# A minibinder against a BrnT family toxin

The starting design is an 81-residue minibinder whose first strand pairs with a strand of the target, while its second and third strands lie against a target helix. The target is a BrnT family toxin from a Vulcanimicrobiota bacterium. Every structure and binding outcome here is computed, not measured.

Target sequence: MDEDDYRDDGYEWSEAKSADRMARSGFDFHAARRVLESDRYVERWDERHSGLDEERVVATGMLGPAYISVVYTPRGSRKRIISAFEADDDDIADFMVTYALE

Starting design: MKFRLTKIRVPGIDNRFYYRFRHKGELLHVNVFDLRDEDGRPYYFLVYRLPDGSVRDARVPRSRRSDVRRYVNEFLEEVLA

Predicted complex (target, then binder):
Amino acid sequence: MDEDDYRDDGYEWSEAKSADRMARSGFDFHAARRVLESDRYVERWDERHSGLDEERVVATGMLGPAYISVVYTPRGSRKRIISAFEADDDDIADFMVTYALE
Amino acid sequence: MKFRLTKIRVPGIDNRFYYRFRHKGELLHVNVFDLRDEDGRPYYFLVYRLPDGSVRDARVPRSRRSDVRRYVNEFLEEVLA
Repeated sequence: MDEDDYRDDGYEWSEAKSADRMARSGFDFHAARRVLESDRYVERWDERHSGLDEERVVATGMLGPAYISVVYTPRGSRKRIISAFEADDDDIADFMVTYALE
Repeated sequence: MKFRLTKIRVPGIDNRFYYRFRHKGELLHVNVFDLRDEDGRPYYFLVYRLPDGSVRDARVPRSRRSDVRRYVNEFLEEVLA
């Protein structure tokens, strides 16, 4: 286990990457994981970054009033958060089709 | 294949997903249901809502070749012709 990695029963990530996201966007991976803990998100395969040995999933949901995407890879009983960022319009549209308020 | 399809999953729902695609500059979605008939045979049920609110659908047996993307493309070509 890397000295800078966060890890608990459900999640792991690089603390350096989490801090970088906080500096860039005002949320860290602790905040981003709330999307994955919710029942309100959509997922797609990250075709650009998935390799033979690594499955990368892009999950898109809401963090407060904002839409964010969280990239993770399954690691047994945990999800490793690779990245998190403000969602693009296409991923927002996918969320809205599923969860649009009636 | 005419339409570039991206599969969109909803966590906790294993028998339904969407394909996202682009047509004439618009981002659109088609529903795919993975269902079983009364005899237990698997099939895909494709559903698309047109802008006028009408719904088009098709049933595709899953026991054939497993490339559901091809069948979705054929369906969309017909529906959007």

Binder Arg9 forms a backbone hydrogen bond and a salt bridge with target Glu43, and binder Ile8 packs against target Val42, Arg44 and Asp94. Binder Arg20 and Arg22 meet the helix's acidic patch, target Asp90, Asp91 and Asp94.

Each mutant is made from the running best and compared with it. Below, residues belong to the binder unless marked as the target's.

## The paired strand and the helix face

How does Pro11Lys/Tyr18Val/Arg49Ile/Ala58Val compare with the start?

Prediction: It ranks higher and becomes the running best. Lys11 keeps proline's packing on target Tyr41, adds a backbone hydrogen bond to it and reaches target Asp39. Val18 gives up most of tyrosine's contact with target Val97 and Thr98, Ile49 grazes target Leu101, and Val58 makes no lasting contact. Arg16 gains a hold on target Thr98, while Arg20 loses target Asp90. No single substitution can take the credit.

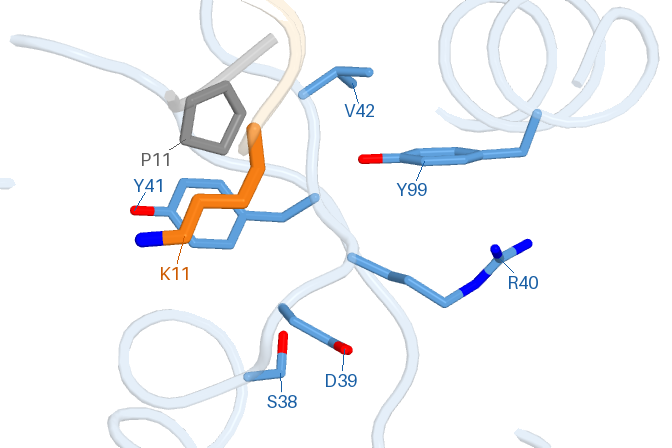
Pro11Lys near target Asp39 and Tyr41, with the old side chain gray, the new one orange and target residues blue. In every panel, a dashed line is a polar contact in that particular model; the description keeps to bonds found in a majority of the models.

What does Arg4Lys/Arg16Ala/Arg22Phe/His29Ala do?

Prediction: Predicted affinity decreases sharply, and no reliable complex emerges. The mutant removes the side chains that bond to target Thr98 (Arg16), Asp90 (Arg22) and Asp94 (His29), which plausibly loosens its grip along the helix.

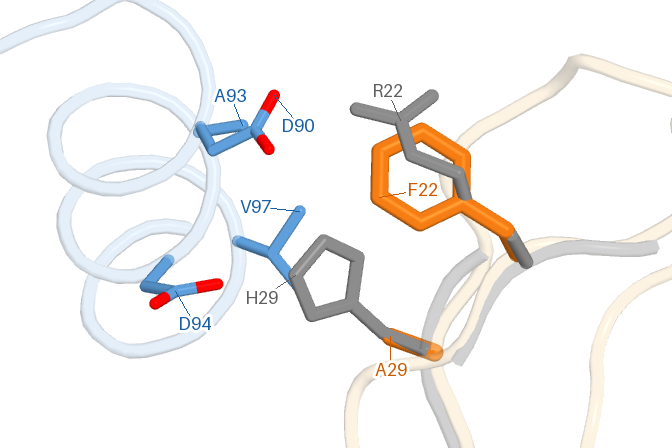
His29Ala and Arg22Phe overlaid on the earlier pose, near target Asp90 and Asp94.

How does Lys7Gly/Lys11Ser/His29Tyr/Ile49Val fare?

Prediction: It ranks far lower. Ser11 adds hydrogen bonds around target Tyr41, and Tyr29 still bonds to target Asp94, but contacts with target Ala93, Thr98 and Leu101 fade. Flexible Gly7 may also destabilize the first strand.

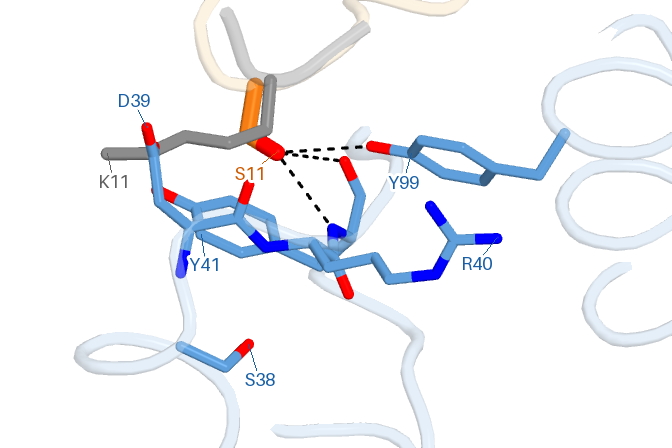
Lys11Ser near target Asp39, Arg40, Tyr41 and Tyr99.

What follows from Ile8Asn/Arg16Ser?

Prediction: The pair is computed to be highly unfavorable, leaving the binder's placement uncertain. Polar asparagine probably suits Ile8's niche beside target Val42 poorly, and serine is likely too short to reach target Thr98 as Arg16 does.

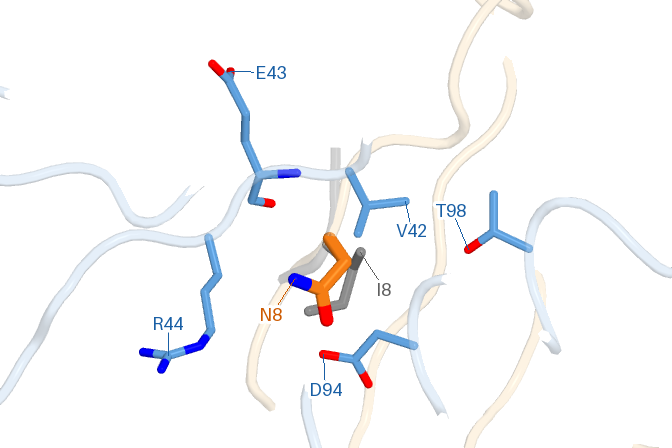
Ile8Asn overlaid on the earlier pose, near target Val42, Arg44 and Asp94.

What about Ile8Val/Arg16Asp/Arg20Ile/Leu27Tyr?

Prediction: Predicted binding is much weaker, with no dependable pose. Isoleucine cannot replace Arg20's salt bridges to target Asp91 and Asp94, and Asp16 brings negative charge toward an acidic target. The smaller Val8 and the bulkier Tyr27, where leucine rests on target Asp90, may also contribute.

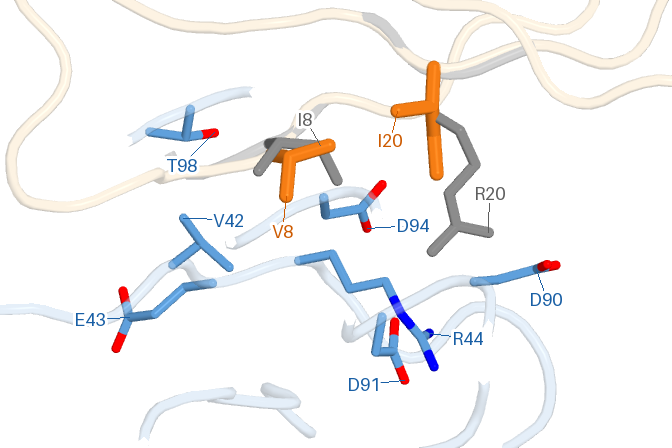
Ile8Val and Arg20Ile overlaid on the earlier pose, near target Val42, Asp91 and Asp94.

Does Ile13Arg change the ranking?

Prediction: It ranks about the same and is not kept. Ile13 sits in a loop without lasting target contact, and arginine only brushes target Glu102, apparently too lightly to matter.

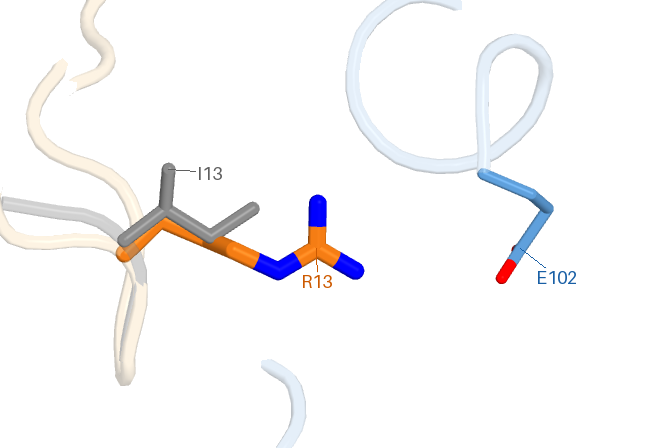
Ile13Arg near target Glu102.

How does Arg4Lys/Arg22Ala compare?

Prediction: Predicted affinity decreases steeply. Lys4 merely skims target Glu47, Ala22 loses the salt bridge to target Asp90, and Arg16 stops packing on target Thr98. The missing bridge is a likely cause, though it is not isolated.

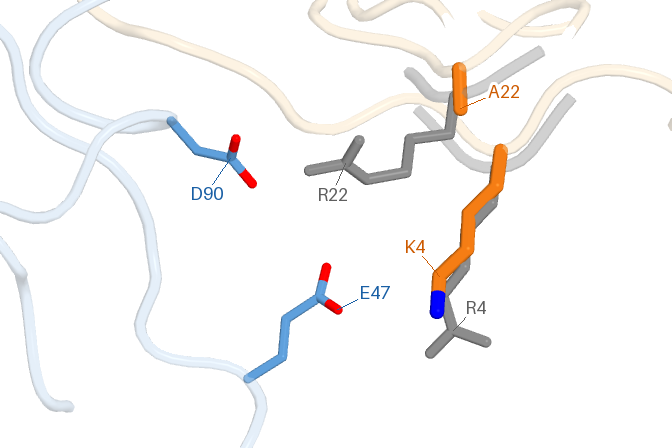
Arg22Ala and Arg4Lys with target Asp90 and Glu47.

What is the effect of Arg9Glu/Val10Ser/Lys11Arg/Ile49Glu?

Prediction: The mutant ranks far lower and finds no convincing pose. Glu9 would face target Glu43 with like charge in place of a salt bridge, and Ser10 removes a nonpolar side chain from target Thr98 and Tyr99. Either could undermine the strand pairing.

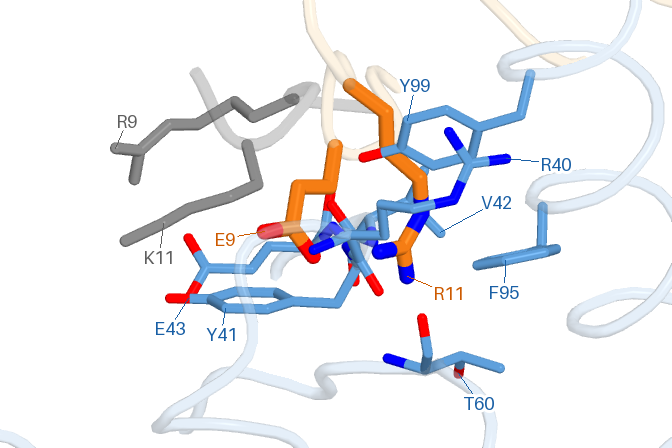
Lys11Arg and Arg9Glu overlaid on the earlier pose, near target Tyr41 and Glu43.

## The third strand and the loop beside target Tyr41

What does Asn31His do on its own?

Prediction: Predicted affinity increases, making this the running best. On the third strand, asparagine hardly reaches target Leu101, whereas histidine packs against both target Val97 and Leu101. Its larger, flat ring seems to cover this nonpolar patch better.

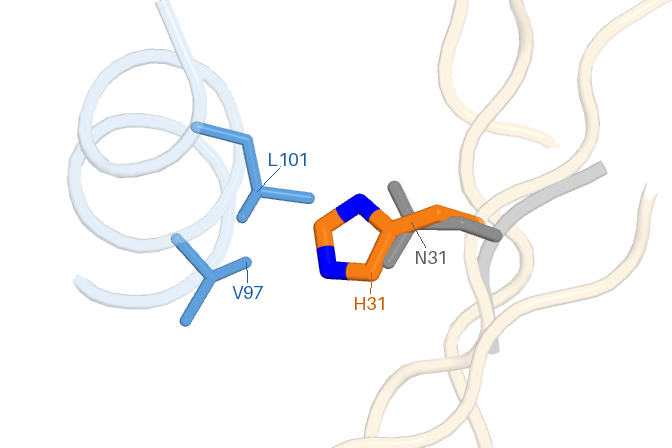
Asn31His near target Val97 and Leu101.

How does Asp14Pro fare?

Prediction: Predicted binding is essentially unchanged, so Asp14 stays. Neither loop residue holds the target. Nearby Lys11 and Ile13 gain contacts with target Tyr99, to no evident benefit.

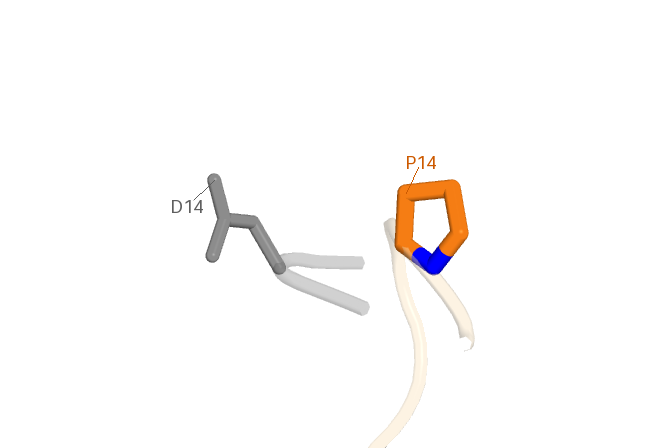
Asp14Pro, with the old binder overlaid on the new pose.

What about Lys11Asn?

Prediction: It ranks level with the running best and is set aside. Asparagine keeps the backbone bond and packing with target Tyr41, and trades contact with target Asp39 for another hydrogen bond to that tyrosine. Lysine's charge appears dispensable.

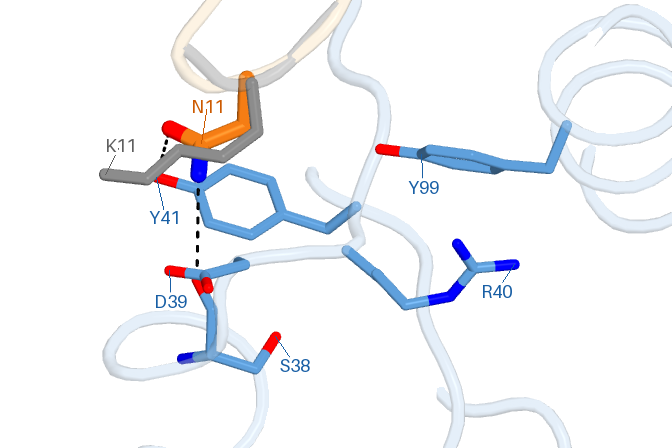
Lys11Asn near target Asp39 and Tyr41.

What follows from Lys11Pro/His29Asn?

Prediction: The pair is computed to be very unfavorable, and the binder has no well-defined placement. Proline cannot donate a backbone hydrogen bond to target Tyr41. Asparagine lacks the ring with which His29 covers target Ala93 and Val97 while bonding to target Asp94.

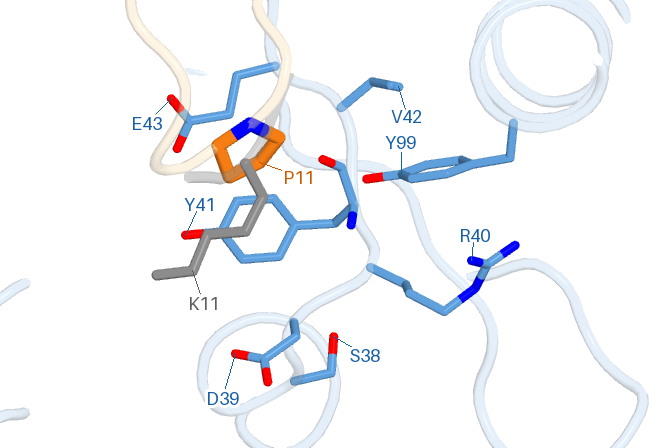
Lys11Pro overlaid on the earlier pose, near target Tyr41 and Glu43.

And from Lys11Pro/Asn15Asp?

Prediction: Predicted binding is stronger, and this becomes the running best. Pro11 gives up the backbone bond but packs on target Tyr41 and Glu43, while position 15 stays off the target. Arg4 gains a salt bridge to target Glu47, and Val10 and Arg16 release target Thr98. Since proline is accommodated here, His29Asn looks the likelier cause of the preceding loss.

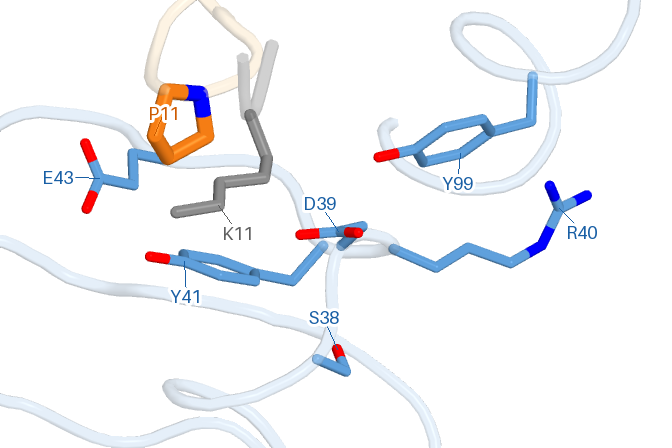
Lys11Pro near target Tyr41 and Glu43.

## The interface rim and the supporting fold

How does Lys7Asn/Arg16Ile/His31Phe/Phe33Met compare?

Prediction: It ranks much lower. Phe31 packs on target Val97 and Leu101 as histidine does, Asn7 stays marginal, Ile16 makes no lasting contact, and Met33 loses only a light touch on target Leu101. These contacts do not explain so large a drop.

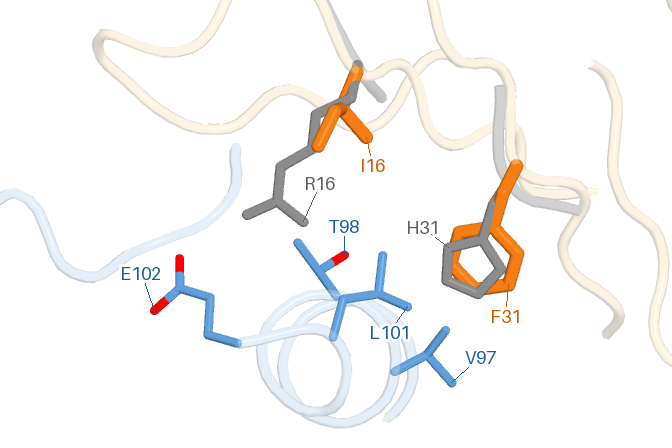
His31Phe and Arg16Ile near target Val97, Thr98 and Leu101.

What does Arg4Glu/Asp34Val do?

Prediction: Predicted affinity decreases greatly, and the binder sits differently. Glu4 loses the salt bridge to target Glu47 and may be repelled by it. Position 34 is off the interface before and after, though an effect on the fold is possible.

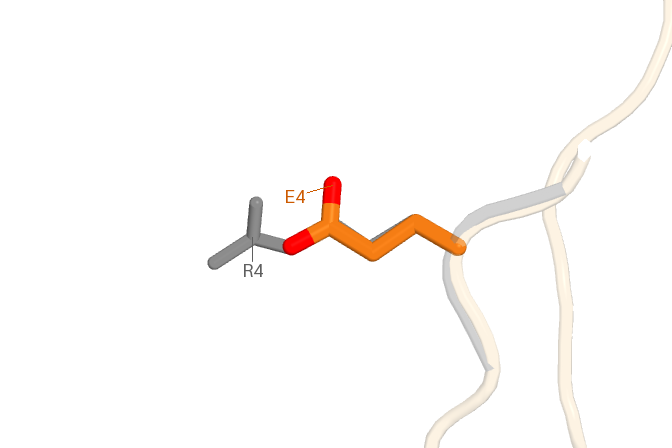
Arg4Glu, with the old binder overlaid on the new pose.

What is the effect of Lys2Arg/Lys7Pro?

Prediction: Predicted binding is far weaker, in an altered pose. Position 2 has no lasting contact either way, and Lys7 only grazes target Glu43 and Arg44. Proline, however, fits strands poorly and may distort the one that pairs with the target.

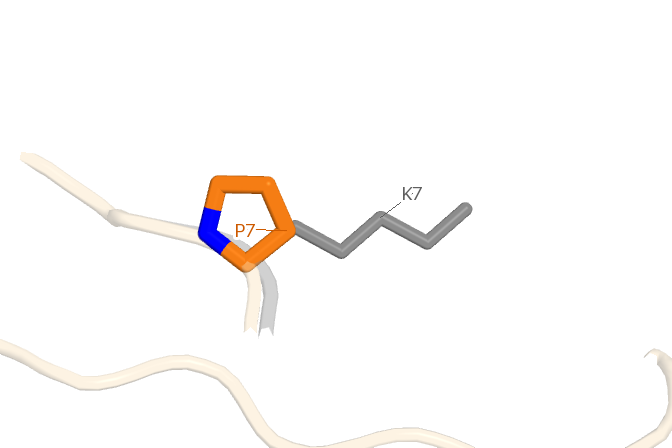
Lys7Pro, with the old binder overlaid on the new pose.

How does Pro11Lys fare alone?

Prediction: It ranks lower. Lysine restores the backbone bond to target Tyr41, and Val10 regains target Thr98, but position 11's packing on target Glu43 and Arg4's bridge to target Glu47 disappear. In this background, rigid proline may position the strand better, outweighing one hydrogen bond.

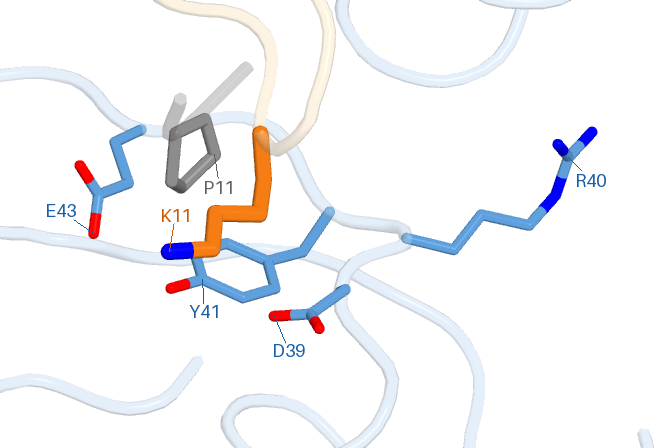
Pro11Lys near target Asp39, Tyr41 and Glu43.

What about Arg22Gln/Leu27Val?

Prediction: The pair is computed to be strongly unfavorable, with no trustworthy pose. Both original residues engage target Asp90. Neutral glutamine cannot form Arg22's salt bridge, and valine may fall short of Leu27's packing.

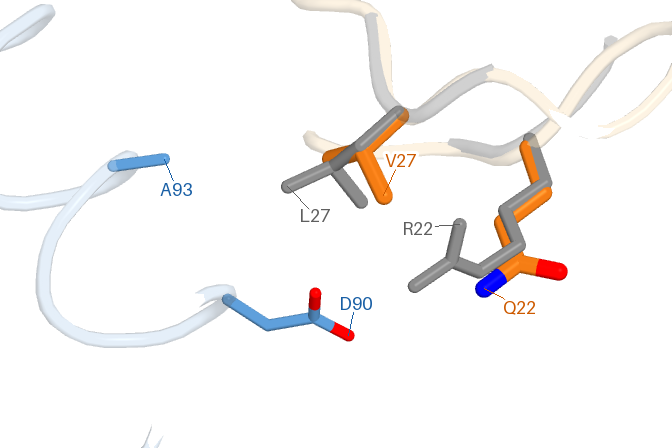
Leu27Val and Arg22Gln overlaid on the earlier pose, near target Asp90 and Ala93.

Does Val68Ala change the ranking?

Prediction: It ranks far lower, and the binder's position becomes uncertain. Val68 lies in the binder's helix without steady target contact, so the interface offers no explanation. Alanine may weaken the packing that supports the sheet.

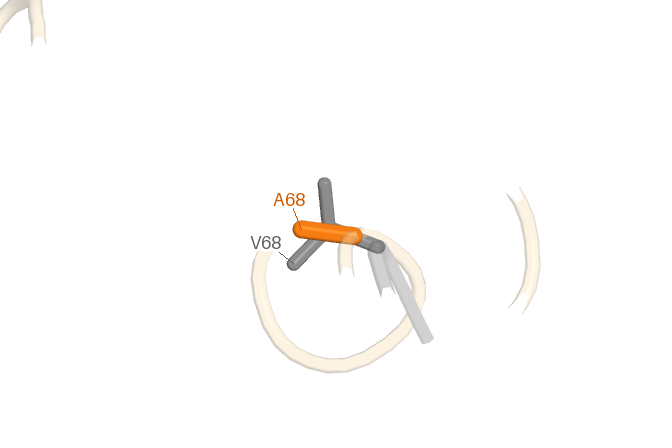
Val68Ala overlaid on the earlier pose.

## What the target wants

The best design overall carries Asn15Asp/Tyr18Val/Asn31His/Arg49Ile/Ala58Val, with position 11 back at proline. It ranks far higher than the start, and its interface is predicted with confidence.

Final design: MKFRLTKIRVPGIDDRFVYRFRHKGELLHVHVFDLRDEDGRPYYFLVYILPDGSVRDVRVPRSRRSDVRRYVNEFLEEVLA

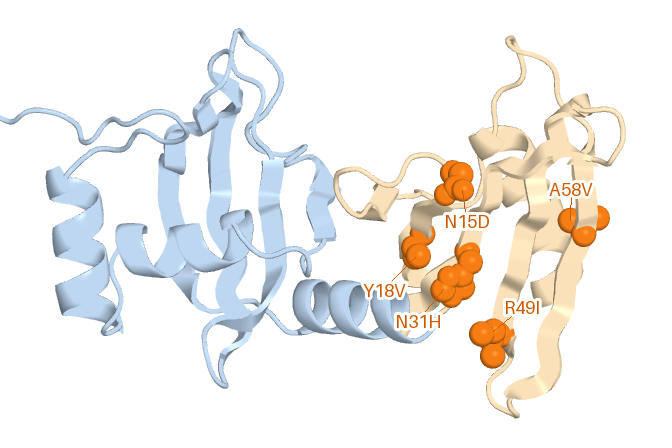
The final complex, with the target pale blue, the binder pale orange and side chains that differ from the start as orange spheres.

Along the target's strand, the predictions favor nonpolar Ile8 against target Val42, Val10 against target Tyr99, and Pro11 against target Tyr41 and Glu43. They also favor positive side chains facing acids: Arg4 at target Glu47, Arg9 at target Glu43, Arg20 at target Asp91 and Asp94, and Arg22 at target Asp90. Along the target's helix, they favor Leu27 for packing, His29 for both packing and a hydrogen bond, and the His31 ring over target Val97 and Leu101.

Single substitutions support His31, Pro11 and Val68 directly, while the other preferences are inferred from contacts and combined changes. The predictions argue against neutralizing or reversing those positive charges, putting glycine or proline at position 7, and shrinking Ile8, His29 or Val68. Extra contacts at the loop's edge bring no computed gain by themselves.